Student: The target is a DUF2283 domain-containing protein from Verrucomicrobiota, possibly just one domain of it. Where does our nanobody sit?

Tutor: Across strands carrying target E19, D21, Y28, D52 and E63, helical E23 and A24, and a loop from T96 to P101. Every structure and outcome here is computed, not measured.

Student: Here is the target: MKKETQKLIVHSSRPPVVEFDAEAMAVYVRFRPGKVARTVECEASSMHVAIDLNGRGDVLGIEAIGMQELVIEQLLAAARVETPKIDYSRARLIATGSLIPA

And the starting nanobody, numbered sequentially along its chain: QVQLVETGGGSVQAGDSLTLSCAASERIDSFYAIGWYRQVPGKEREPVAALRGYSGSTNYADSVEGRFTISRDNAKNTMYLRMSSLKPEDTAVYYCAAVESIRYIYDFKYWGQGTQVTVSS

Backbone model:
């Protein structure tokens, strides 16, 4: 069975919040808030990609595991996610330091 | 969908060692994080140790660092907690817990039923 080509769209031009854990090689790029209704998973190169969708099918965020370097445009291409123009220079980056809260 | 089953609990004396096992229904490396919490009756569950499923790197609560070692066997879908130099205050029900995504790092989604560890002085 062939996988269908997916068109997944971010309906926000706000700079994302990026949560990352370098020790896990894990990142979550959050484009907008919302309740996750469905998650689409795929493999791209040597990484696992998960795309969270709301009830209307709009992209809320993208998770990548196995990505040594985050290049958001490469992640978007791997996930087959389209965005409007976004000013990534204003993105907020939040590092996760420990799995055990203080 | 994900199932976690703890084994290896029991009663021991202070200073003894004990190893807990957590059998998972999926590969350990498919989780962002998997680890151990413990709960004393009347208190909240507290994190003990966790590892990152992809890389295997670990973190420990201050109260157990240097005494407990978390590890995994990916071929067996099993995570372990080796507890040494046990103290009466380590007495608790120990839970295996896992989360599939960094966005849920402190709100683990999947939980086992727990296994009792009792340490007598």
């Amino acid at each position: 069975m062939k996988k269908e080509t997916q068109k997944l769209i971010v309906h926000s031009s706000r700079p994302p919040v990026v949560e990352f854990d370098a020790e896990a090689m894990a990142v979550y790029v959050r484009f907008r808030p919302g309740k996750v209704a469905r998650t689409v998973e795929c493999e791209a190169s040597s990484m696992h990609v998960a795309i969270d969708l709301n009830g209307r099918g709009d992209v809320l965020g993208i998770e990548a595991i196995g990505m040594q370097e985050l290049v958001i445009e490469q992640l978007l291409a791997a996930a087959r996610v389209e965005t409007p123009k976004i000013d990534y220079s204003r993105a907020r980056l939040i590092a996760t330091g420990s799995l055990i809260p203080a | 969908q994900v199932q976690l089953v703890e084994t290896g609990g029991g009663s021991v004396q202070a200073g003894d060692s004990l190893t807990l096992s957590c059998a998972a229904s999926e590969r350990i490396d498919s989780f962002y994080a998997i680890g151990w919490y413990r709960q004393v009756p009347g208190k909240e569950r507290e994190p003990v140790a966790a590892l990152r499923g992809y890389s295997g790197s670990t973190n420990y609560a201050d109260s157990v660092e240097g005494r407990f070692t978390i590890s995994r066997d990916n071929a067996k879908n099993t995570m372990y907690l080796r507890m040494s130099s046990l103290k009466p205050e380590d007495t608790a029900v120990y839970y295996c817990a896992a989360v599939e995504s960094i966005r849920y790092i402190y709100d683990f989604k999947y939980w086992g039923q727990g296994t009792q560890v009792t340490v007598s002085s």

Mutations are always in the binder, and the parent is the best design so far. What about R52→K? This CDR2 arginine forms salt bridges with target D21 and E23 and lies against A24 and L99.

Tutor: Predicted binding is reduced, and no reliable pose emerges. Lysine keeps the charge, but probably cannot span both carboxylates as arginine's broad guanidinium does.

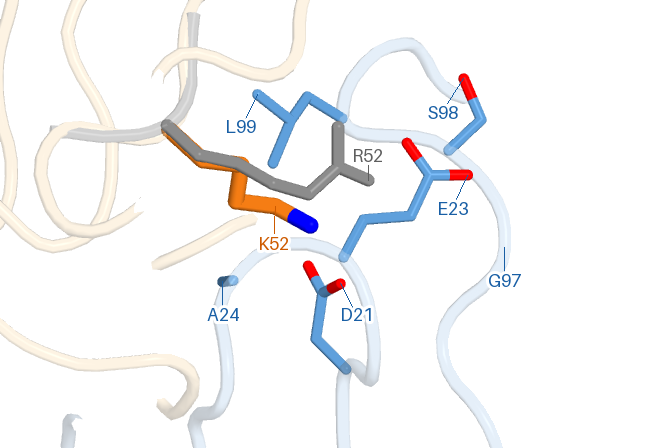
R52→K, laid onto the parent's pose near target D21, E23 and L99, with the old side chain gray, the new one orange and target residues blue. The close-ups each come from a single predicted structure, whose polar contacts are dashed; some don't hold up in repeat predictions, and the text doesn't count them.

Student: R103→L, in CDR3? The arginine rests on target Y28 and pairs with target D52.

Tutor: Predicted binding is essentially unchanged, so the parent stays. Leucine keeps the Y28 contact without the salt bridge, suggesting that this charge is dispensable.

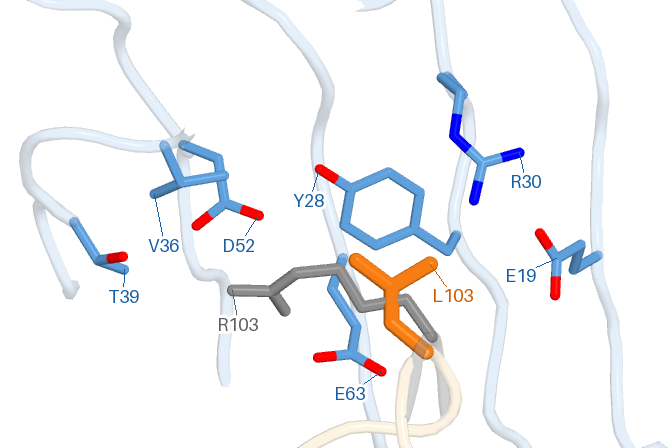
R103→L beside target Y28 and D52.

Student: R52→Y puts a ring in place of the bridges to target D21 and E23.

Tutor: The mutant is far less likely to bind, by the model. Its placement is uncertain, but a neutral ring presumably leaves both acids uncompensated.

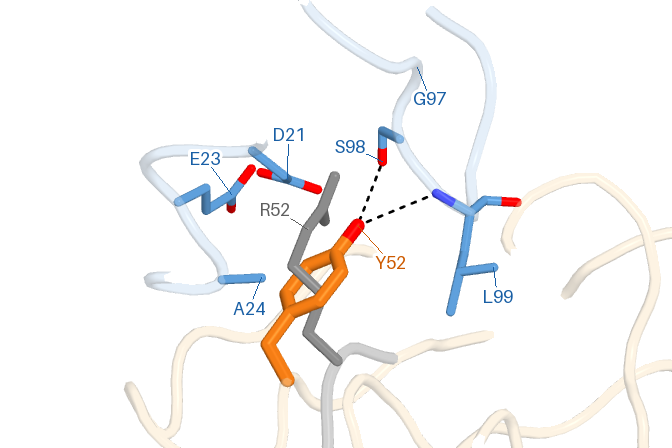
R52→Y near target D21, E23 and L99.

Student: And R103→Y, at the contact with target Y28 and D52?

Tutor: It underperforms in silico, without a dependable pose. Since leucine is tolerated, the rigid ring's bulk is a likelier cause than lost charge.

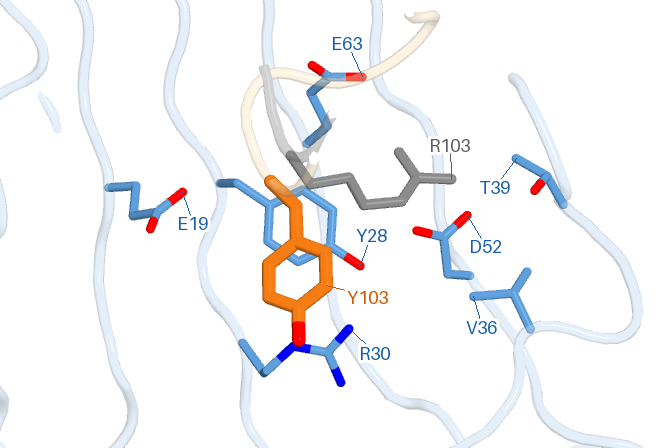
R103→Y near target Y28 and D52.

Student: Y32→E, in CDR1? The tyrosine hydrogen-bonds to target D21 and nestles against A24, A26 and L99.

Tutor: Predicted affinity is much lower. The geometry is unresolved, though glutamate would plausibly sacrifice the ring's packing and repel D21.

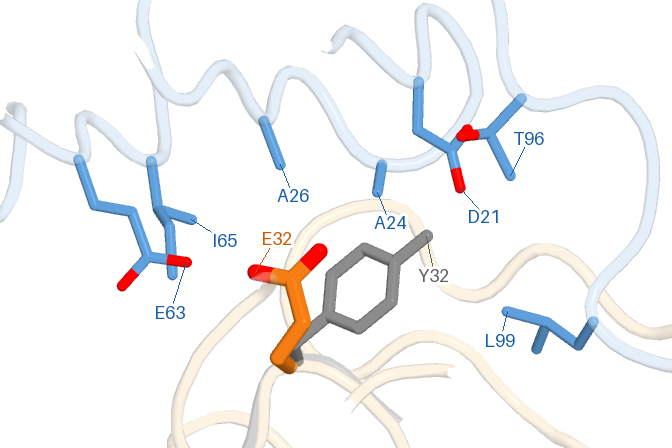
Y32→E, laid onto the parent's pose near target D21, A24, A26 and L99.

Student: S55→Y? This CDR2 serine hydrogen-bonds to the backbone of target E23.

Tutor: That is predicted to destabilize the complex. No trustworthy pose results; perhaps tyrosine is too large to sit so near the backbone.

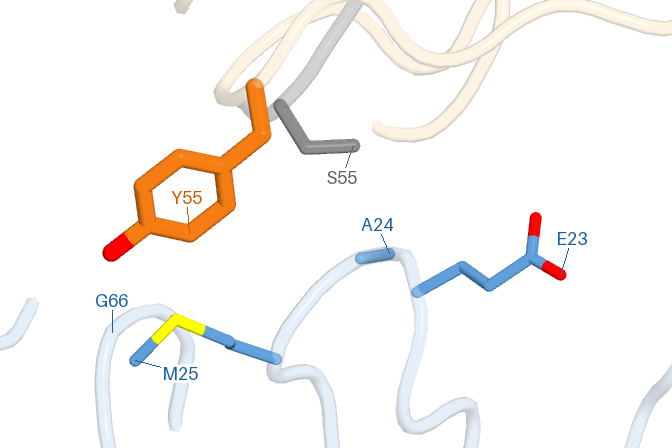
S55→Y near target E23, A24 and M25.

Student: Y106→G, in CDR3? The tyrosine covers target L99 and P101 and hydrogen-bonds to the S98 backbone.

Tutor: It performs about like the parent in silico and is not kept. Glycine makes no lasting contact, but binder N59 gains a hydrogen bond to target S98 and packing against I100, which may compensate.

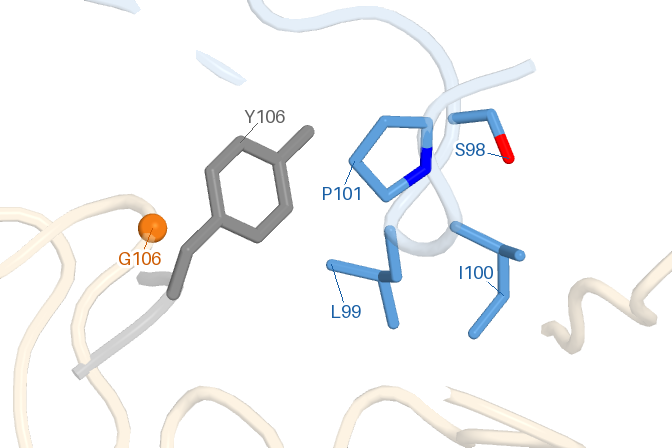
Y106→G beside target S98, L99 and P101.

Student: What does R52→T do to the pairing with target D21 and E23?

Tutor: Predicted affinity is lower, and the pose is uncertain. Threonine is presumably too short to reach both acids, and offers them no charge.

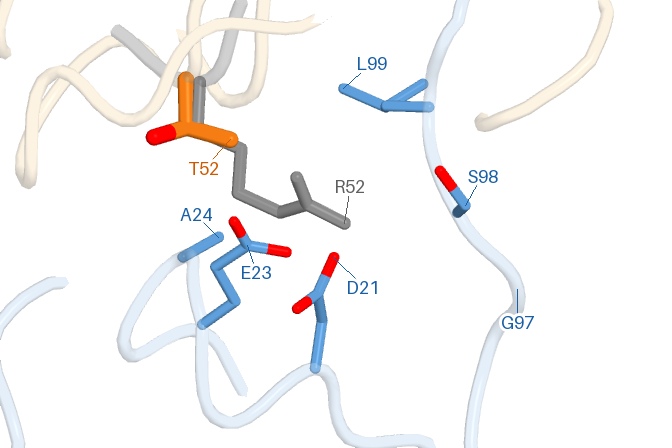
R52→T near target D21 and E23.

Student: L51→M, where the CDR2 leucine only grazes target L99?

Tutor: Predicted binding is about the same, leaving the parent in place. Methionine also just brushes L99, so this position probably contributes little.

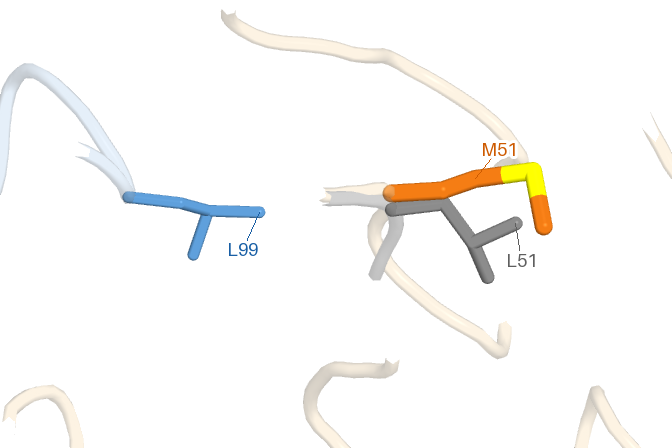
L51→M near target L99.

Student: S101→R, in CDR3? The serine hydrogen-bonds to target E63.

Tutor: Predicted binding is improved, and this becomes the parent. Arginine forms salt bridges with both target D52 and E63, apparently supplying the reach and charge that serine lacks. Binder I102 also gains packing on target A26 and E63, while binder Y54 loses its hold on target I65 and G66.

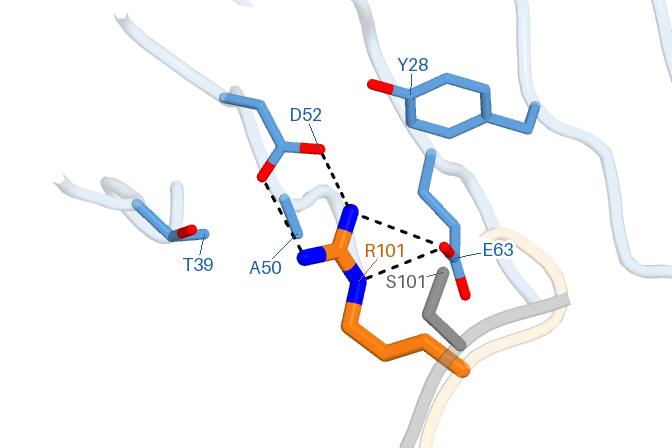
S101→R beside target D52 and E63.

Student: S57→R? This CDR2 serine hydrogen-bonds to target E23.

Tutor: The mutant underperforms badly in silico. The new arginine touches E23 without forming a salt bridge, and binder R52 loses its own bridge to E23. Extra positive charge seems to disrupt an acid that already has partners.

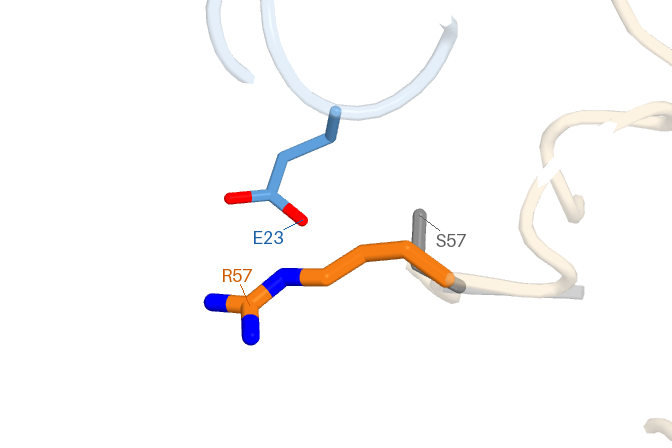
S57→R beside target E23.

Student: Y32→K, replacing the ring that meets target D21, A24, A26 and L99?

Tutor: Predicted binding is sharply reduced, with no convincing pose. Either charge fares poorly here, which points to the loss of tyrosine's packing and hydrogen bond.

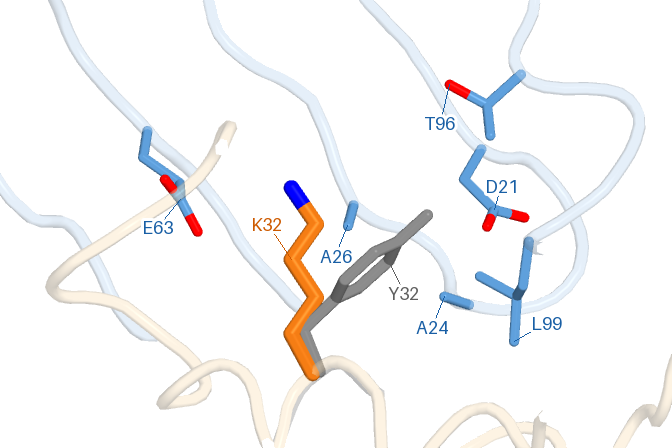
Y32→K, laid onto the parent's pose near target D21, A26 and L99.

Student: Y32→W offers those same target residues a different aromatic.

Tutor: By the model, it is much less likely to bind, and it has no settled placement. Tryptophan is larger and lacks the hydroxyl, so the site seems to need tyrosine's particular shape and bond to D21.

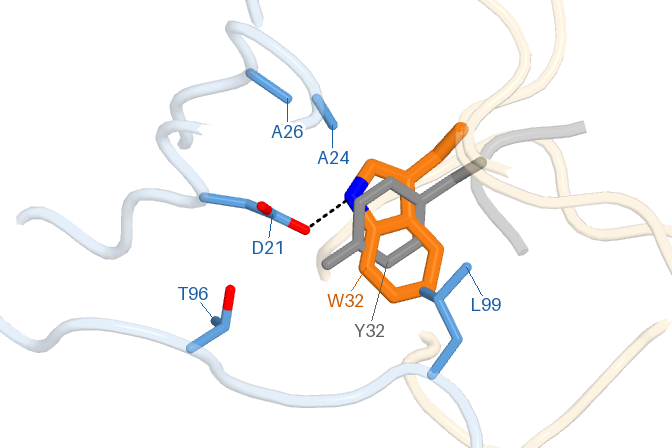
Y32→W near target D21, A24, A26 and L99.

Student: R101→D, where arginine now bridges target D52 and E63?

Tutor: This is predicted to destabilize the complex severely. The pose is unreliable, but a carboxylate facing two others would be expected to repel them.

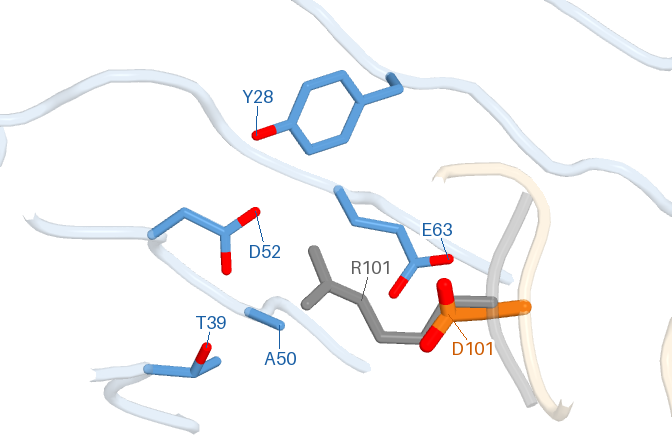
R101→D near target D52 and E63.

Student: Y54→V, in CDR2? In this parent, the tyrosine merely skims target A24 and M25.

Tutor: Predicted affinity is higher, so V54 is carried forward with R101. Valine lightly touches the same residues and target I65. Those faint contacts do not explain the gain; shedding an underused ring may help.

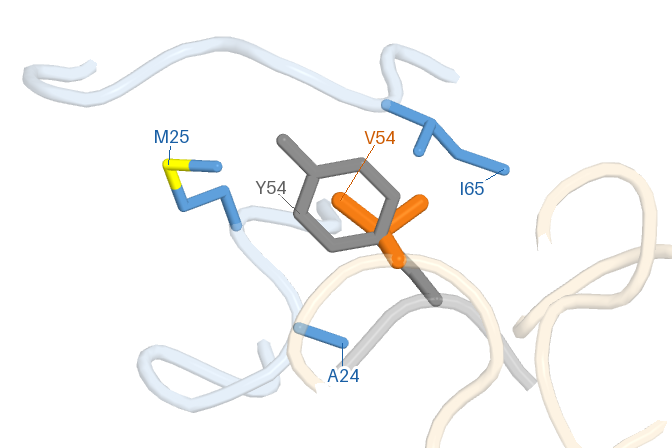
Y54→V near target A24, M25 and I65.

Student: R101→K, again at the bridges to target D52 and E63?

Tutor: Predicted affinity is far lower. Lysine pairs with E63 but not D52, and binder R103 loses a backbone hydrogen bond to target E63. Engaging both acids apparently takes a guanidinium.

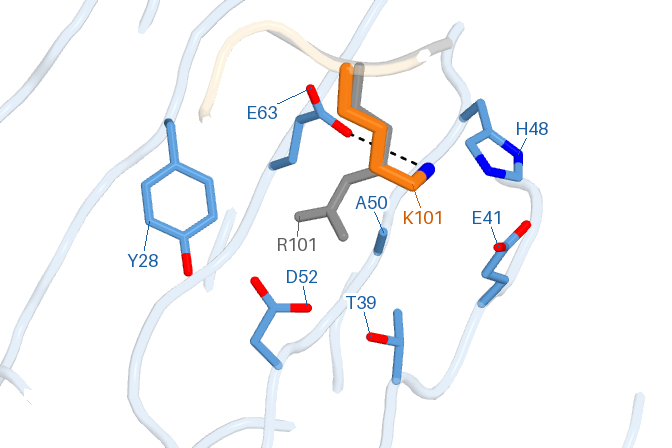
R101→K beside target D52 and E63.

Student: I105→R? This CDR3 isoleucine leans on target T96.

Tutor: It outperforms the parent in silico and replaces it. Arginine keeps the T96 contact and adds a salt bridge to target E19, the likely source of the gain. Binder R52 also picks up a hydrogen bond to the target's G97 backbone.

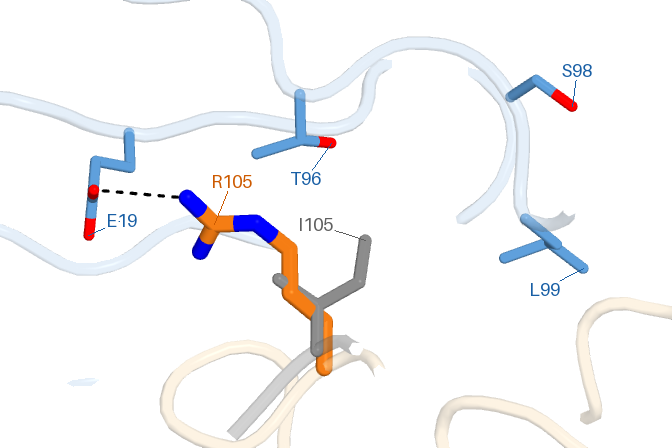
I105→R beside target E19 and T96.

Student: And R52→Y in this parent, where arginine holds target D21, E23 and the G97 backbone while touching A24 and L99?

Tutor: Predicted binding is greatly reduced. Tyrosine lies against target E23, A24 and L99, but the salt bridges and G97 bond vanish, as does binder S57's bond to target E23. Packing alone seems unable to replace that network.

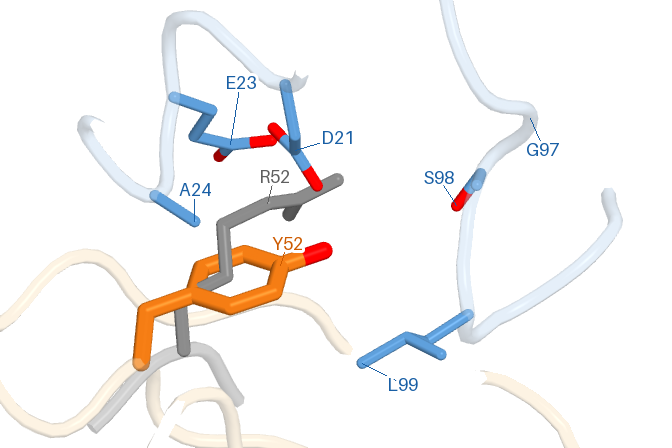
R52→Y beside target D21, E23, G97 and L99.

Student: Which design comes out best?

Tutor: The one with Y54→V + S101→R + I105→R. It far outperforms the start in silico, with a confidently modelled interface.

Its sequence is: QVQLVETGGGSVQAGDSLTLSCAASERIDSFYAIGWYRQVPGKEREPVAALRGVSGSTNYADSVEGRFTISRDNAKNTMYLRMSSLKPEDTAVYYCAAVERIRYRYDFKYWGQGTQVTVSS

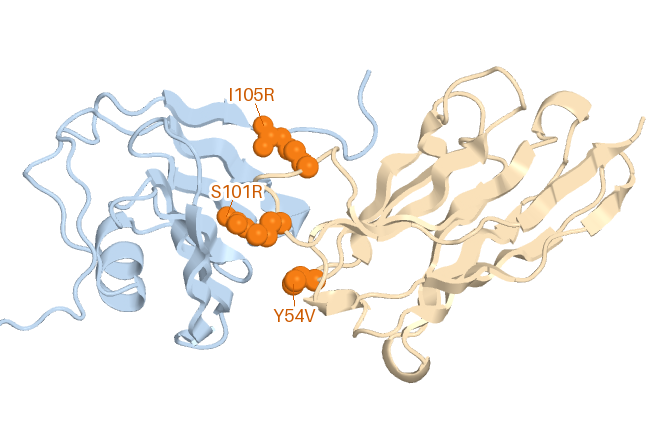
The final complex, with the target pale blue, the binder pale orange and the side chains that differ from the start as orange spheres.

Student: So what does this target want?

Tutor: The predictions favor arginines placed to meet its acids: binder R52 for target D21 and E23, binder R101 for target D52 and E63, and binder R105 for target E19. They favor tyrosine at binder 32, against target D21 and L99, serines at binder 55 and 57 beside target E23, and a compact valine at 54. Binder I102 also packs extensively but is never varied, while 51, 103 and 106 each tolerate the odd substitution.

They disfavor lysine at binder 52 or 101, neutral replacements at 52, acids at 32 or 101, lysine or tryptophan at 32, tyrosine at 55 or 103, and arginine at 57. Positive charge is predicted to help where it has the shape and room to pair with an available acid.